Nanobody mutations against a fungal alpha-beta barrel protein

The target is a stress responsive alpha-beta barrel domain-containing protein from Fungi incertae sedis.

Target sequence: MAVEHVVFLKLKQMNSEEWRTISETFHGMKNKIPGILDMSIGSNFNAERNKGFTHALRVKFQDEQSLQKYADHPLHLHFKKLLVHESDPICLDWKC

Starting nanobody (VHH), numbered sequentially along the chain: EVQLVESGGGLVQAGGSLRLSCVASGITLKNKILAWYRQPPGNERDWVATIGSSSTFYADSVKGRFTVSRDNAKNTLYLQMNSLEPEDTATYYCWDADSDIWGQGTLVTVSS

This is the structural model for those sequences.
């Protein structure tokens, strides 16, 4: 079964060039990490009920094994290094 | 054949400076997302810095002391390391995110 992986992020303020590099690094994973079906990342524009989260990402995986391989993949670990967190992210995974 | 070759490592006294170079062949570094990593003796490879087209990112441990840069004309990535500390002792590797290609590494030893 496919897996949806969603992460809400509370990131420190960054400039547009930094955001572009983060976005490019994120999307570059699709063609390099097997089992990614779809992905998106973006800044939140909702002013209410956001709990202070500033960004979100979503990755759809072919199966749970693909999610597990992604978690430790060097490209994913590098992507995470570029993020400067104000506080811990929230992550939800579900089968679909 | 794509290759990344690091150089500029050596023995340096604490408080000193070194500039590392990573020369690419078989690929063009312009507009690539490139990184420096380091592997301290007996430890895992740690992220140091990343450069995008117009942005730079640094690990907290090196921020303010290290500067990553790129010379497109020379197809070379640099790491300027200032105020070196013994904890900076490691083999330093350059990495190209798109090709997932690593260099062979250059050893930096910082003596107290």
């Amino acid at each position: 079964m496919a897996v949806e992986h969603v992460v809400f992020l509370k990131l420190k303020q960054m400039n547009s060039e930094e955001w572009r590099t983060i976005s490019e690094t994120f999307h570059g994973m699709k063609n390099k990490i097997p089992g990614i079906l779809d992905m998106s990342i973006g800044s939140n524009f909702n002013a209410e009920r956001n709990k202070g989260f500033t960004h979100a990402l979503r990755v759809k995986f072919q199966d749970e094994q693909s999610l597990q391989k992604y978690a430790d993949h060097p490209l994913h670990l590098h992507f995470k290094k570029l993020l400067v967190h104000e506080s811990d992210p929230i992550c939800l995974d579900w089968k679909c | 054949e794509v290759q990344l070759v690091e150089s500029g490592g050596g023995l340096v006294q604490a408080g000193g400076s070194l500039r590392l170079s990573c020369v690419a062949s078989g690929i063009t570094l312009k507009n690539k997302i490139l990184a420096w990593y380091r592997q301290p003796p007996g430890n895992e490879r740690d992220w140091v810095a990343t450069i995008g087209s117009s942005s730079t990112f640094y690990a907290d441990s090196v921020k303010g002391r290290f500067t990553v840069s790129r010379d497109n004309a020379k197809n070379t990535l640099y790491l300027q390391m200032n105020s070196l500390e013994p904890e900076d002792t490691a083999t330093y590797y350059c990495w190209d995110a798109d090709s997932d290609i690593w260099g062979q590494g250059t050893l930096v030893t910082v003596s107290s």

Nothing here is measured in a lab: every structure and every outcome is a computed prediction.

1. G52N+S53G+F57S alters CDR2 of the starting design, the initial running best. G52 and S53 graze the target around T21, while F57 rests against target E18, T21, I22 and L82. The predicted effect on binding is a large reduction, and the candidate is dropped. No reliable pose emerges to show which mutation is responsible.

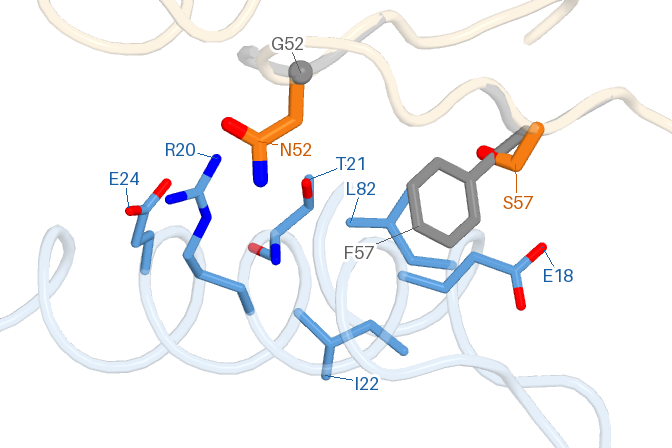
F57S and G52N overlaid on the earlier pose, with old side chains gray, new ones orange and target residues, including T21, I22 and L82, blue. These views use one predicted model apiece and draw its polar contacts as dashes; some don't hold up in repeat predictions, and the text doesn't count them.

2. G52E+S53Y+S55R replaces the two residues grazing target T21, plus S55, which lies against target E17 and E18 and hydrogen-bonds to T21. Predicted affinity is sharply down. The model cannot place the binder with confidence, possibly because these bulky side chains crowd the target helix.

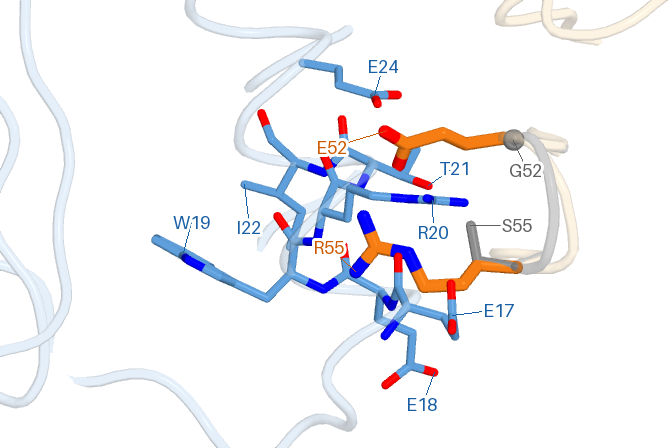
S55R and G52E overlaid on the earlier pose near target E17, E18, T21 and E24.

3. A35R+G52P+S53T changes A35 in CDR1, which brushes target H78, along with the same lightly engaged CDR2 pair. In this binder, the combination is a major setback for predicted binding. The pose is uncertain. A long arginine could crowd the interface, or proline could distort the loop.

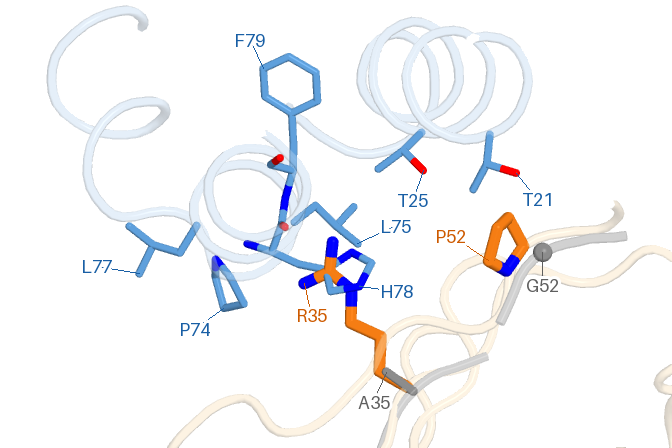
A35R and G52P overlaid on the earlier pose near target T21, L75 and H78.

4. F57Y adds a hydroxyl to the ring lying against target E18, T21, I22 and L82. Judged against the running best, modelled binding is greatly reduced. No dependable pose results, but a polar tip may be poorly suited to the nonpolar surface of target I22 and L82.

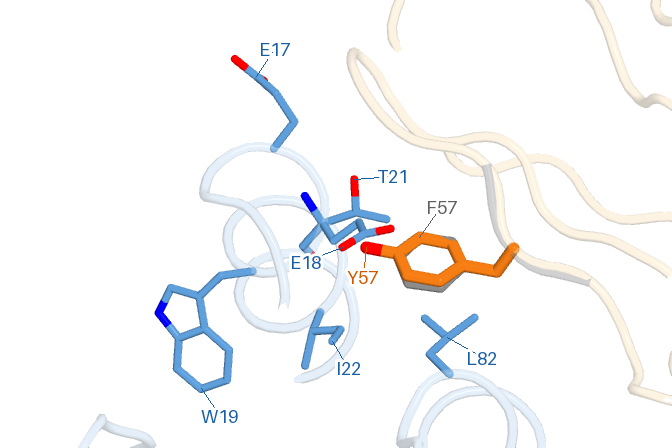
F57Y overlaid on the earlier pose among target E18, T21, I22 and L82.

5. S53K+S54A+W95I replaces the serines beside target R20 and E17, and the CDR3 tryptophan covering target L75 and H78. Expected affinity drops steeply. The binder has no convincing placement. Losing the broad indole ring may contribute, though its effect is not separated from the others here.

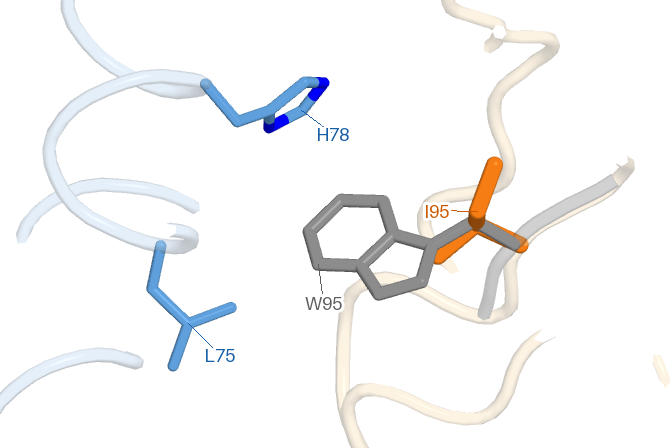
W95I overlaid on the earlier pose beside target L75 and H78.

6. W95Q changes only the tryptophan that sits on target L75 and H78. It is a severe setback for computed binding. The pose is again unresolved, suggesting that a flexible, polar amide cannot stand in for a large aromatic face on this helix.

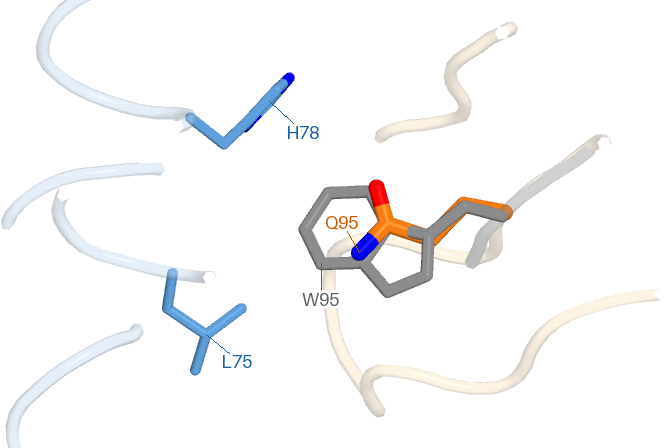
W95Q overlaid on the earlier pose beside target L75 and H78.

7. T50I+S54N+S55A removes hydroxyl groups from CDR2. T50 hydrogen-bonds to target H78 and touches L82, S54 leans on target E17, and S55 hydrogen-bonds to target T21. The predicted effect is a large loss of binding. No trustworthy pose is found. Neither I50 nor A55 can form the old side-chain hydrogen bonds, which may be part of the cause.

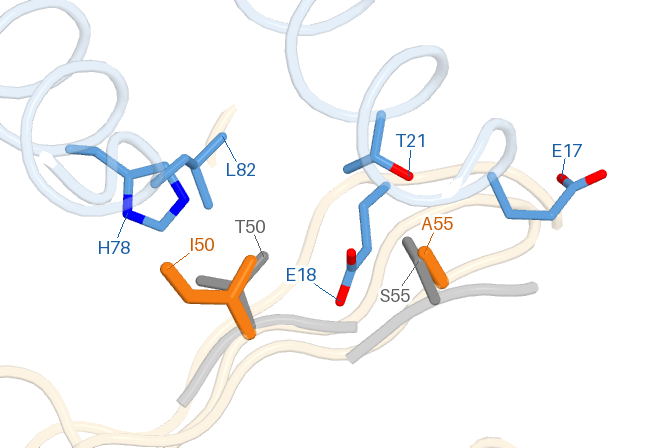
T50I and S55A with target E17, E18, T21, H78 and L82.

8. G52L+S55P+D98L changes G52 near target T21, S55 on target E17, E18 and T21, and D98, whose backbone hydrogen-bonds to target K32. Predicted affinity is far lower. L52 now meets target R20 and T21, and L98 reaches target G28 and L75 while keeping the backbone bond. Binder Y37 and S53 gain hydrogen bonds to target H78 and R20, respectively. However, P55 lacks the bond to target T21, binder I33 leaves that residue too, and binder S54 leaves target E17. The added contacts apparently do not make up for these losses.

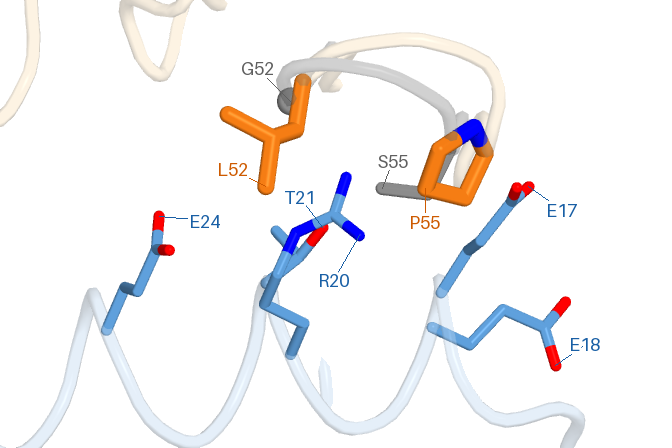
S55P and G52L with target E17, E18, R20 and T21.

9. G52S puts a small side chain on the glycine that skims target T21. Introduced alone, it is a major setback for modelled binding. S52 hydrogen-bonds to target E24, and in a shifted pose binder W95 reaches target P74. Binder I33 loses its packing on target T21 and E24, and binder T50 leaves target L82. Every candidate replacing G52 has fared badly, so the loop may need glycine's small size or backbone freedom.

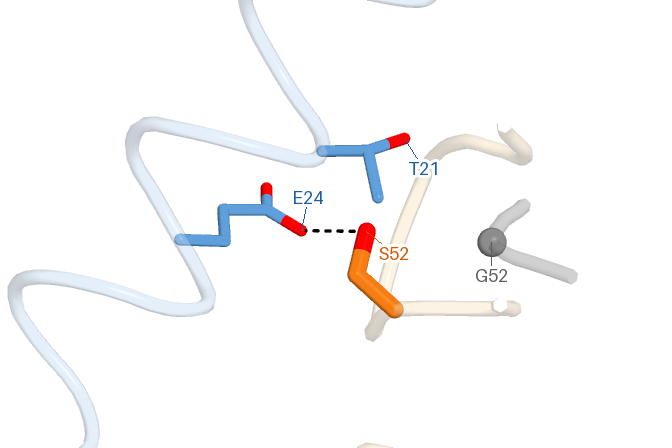
G52S beside target T21 and E24.

10. F57W enlarges the ring that contacts target E18, T21, I22 and L82. Against the running best, the computed effect is a large reduction in binding. The model settles on no clear pose. Together with F57Y, this suggests little room for anything larger than phenylalanine.

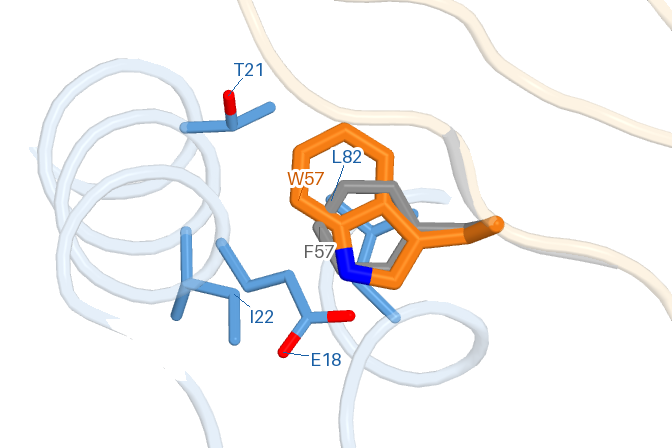
F57W overlaid on the earlier pose among target E18, T21, I22 and L82.

11. S53D puts a negative charge where serine lightly touches target R20 and T21. Predicted affinity falls sharply, and the starting design remains the running best. Without a reliable pose, contacts cannot explain this, although repulsion from target E17 and E24 might outweigh any attraction to R20.

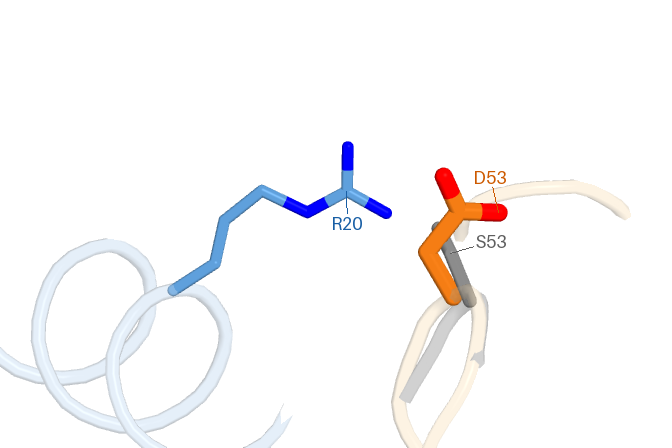
S53D overlaid on the earlier pose next to target R20.

12. F57A removes the ring from its site on target E18, T21, I22 and L82. This improves predicted binding, and the candidate becomes the running best. A57 touches only target T21, and the pose shifts. Binder Y37 gains a hydrogen bond to target H78, binder W47 reaches target L82, and binder T50 trades target L82 for T21. Binder I33 and S54 lose target T21 and E17, respectively. The small side chain may let the nanobody settle with its framework more closely engaged.

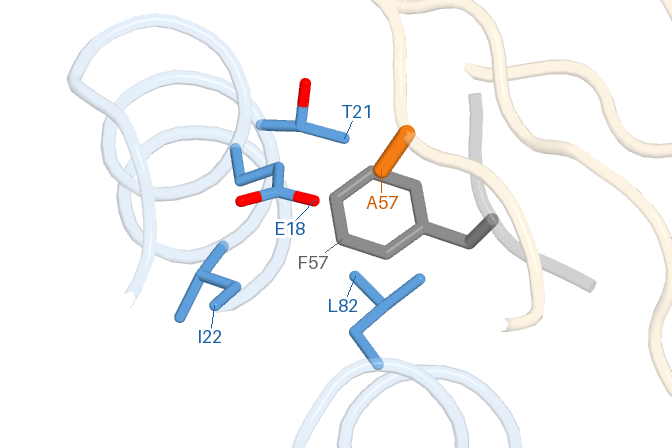
F57A with target E18, T21, I22 and L82.

13. S54R, made with F57A in place, lengthens a residue that now just brushes target R20 and E24. Expected affinity is strongly down, so the mutation is discarded. R54 makes only glancing contact with target E17, R20 and E24, with no steady salt bridge. These contacts do not account for so large a loss.

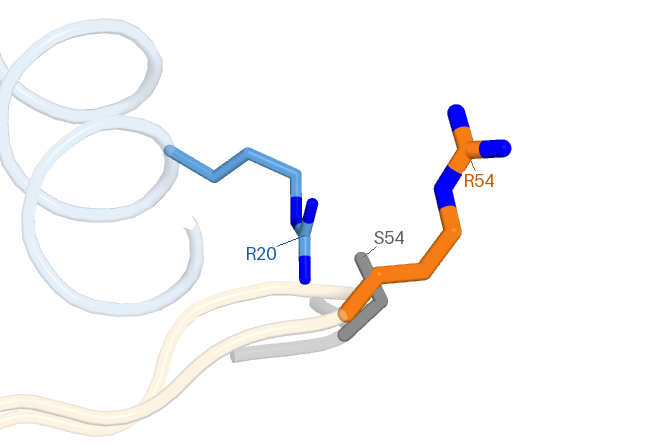
S54R next to target R20.

14. I33V+S54G+A57Y changes I33 on target E24 and T25, S54 near target R20 and E24, and A57 on target T21. The combination is a severe setback for predicted binding, leaving F57A as the running best. No secure pose is obtained. The result fits the earlier trouble with tyrosine at 57, though a shorter residue at 33 or a looser loop could also contribute.

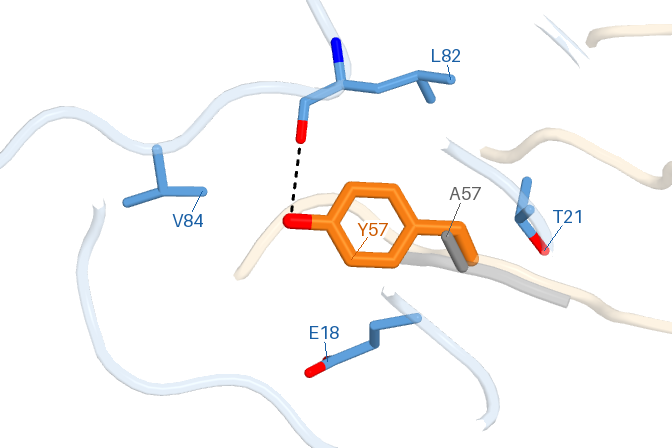
A57Y with target E18, T21, L82 and V84.

15. A57F+A97V+S99D restores phenylalanine where alanine touches target T21, and alters CDR3, where A97 grazes target L75 and S99 has no lasting contact. The predicted effect on binding is an improvement, and all three mutations are carried forward. F57 regains target E18, I22 and L82, V97 presses against target H78, and D99 makes no steady contact. The pose shifts, restoring the starting contacts of binder I33, T50 and S54 while giving up hydrogen bonds from binder Y37 and the S53 backbone. Extra nonpolar packing by V97 is a plausible reason, but no candidate separates it from S99D.

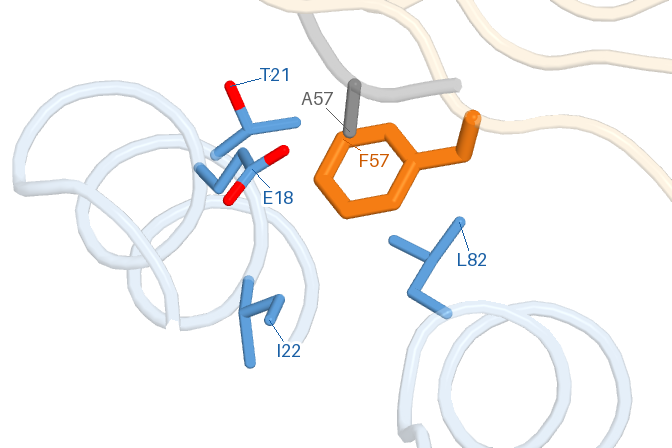
A57F with target E18, T21, I22 and L82.

16. I33N puts an amide in place of the CDR1 side chain spanning target T21, E24 and T25. Computed affinity is sharply down, and I33 stays. N33 hydrogen-bonds to target E24 and binder Y37 to target H78, but the isoleucine's packing disappears and binder W95 loses target P74. Nonpolar coverage here seems to matter more than the added hydrogen bonds.

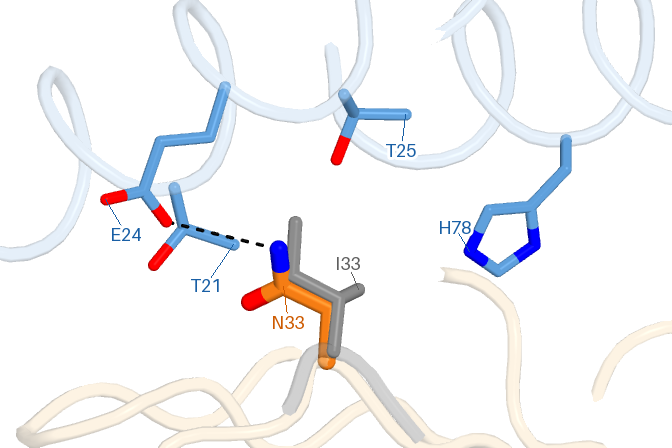
I33N with target T21, E24, T25 and H78.

17. S54H replaces the serine resting against target E17. The change is about neutral for predicted binding, so the running best keeps S54. H54 touches the same target residue, which suggests that the ring fits but adds little.

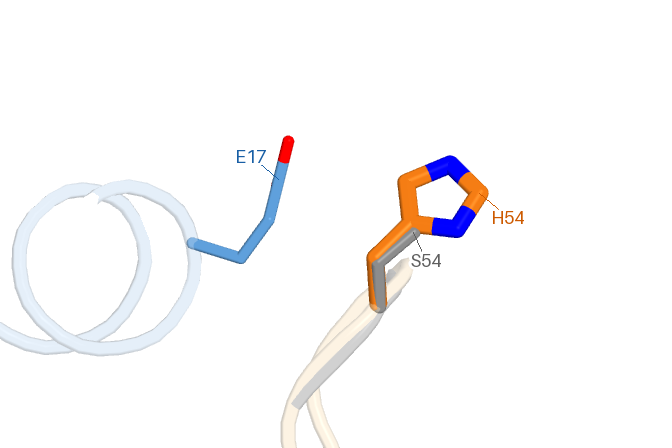
S54H beside target E17.

The overall best is candidate 15, which differs from the start only by A97V+S99D. It has a confidently modelled interface and is predicted to bind far better than the starting nanobody.

Final sequence: EVQLVESGGGLVQAGGSLRLSCVASGITLKNKILAWYRQPPGNERDWVATIGSSSTFYADSVKGRFTVSRDNAKNTLYLQMNSLEPEDTATYYCWDVDDDIWGQGTLVTVSS

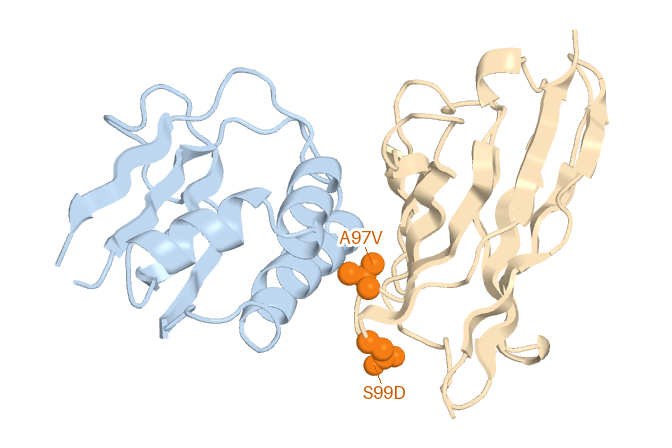
The whole final complex, with the target pale blue, the binder pale orange and the side chains changed by A97V+S99D as orange spheres.

The predictions favor a binder that covers two helical stretches of the target, E17 to T25 and P74 to L82. On the first, they favor nonpolar I33 and a small hydrogen-bonding S55, with binder F57 bridging to target L82. Alanine at 57 outperforms phenylalanine with the original CDR3, but is untested with the final one. On the second stretch, they favor a broad aromatic W95 and nonpolar V97, the latter tested only alongside D99. Binder T50 hydrogen-bonds to target H78, framework Y37 and W47 rest on target H78 and K81, and the binder's D98 backbone holds target K32.

The predictions argue against replacing binder G52, an acid at 53, arginine at 54, rings larger than phenylalanine at 57, and polar amides at 33 or 95. They also favor keeping the existing packing over gaining a hydrogen bond at its expense.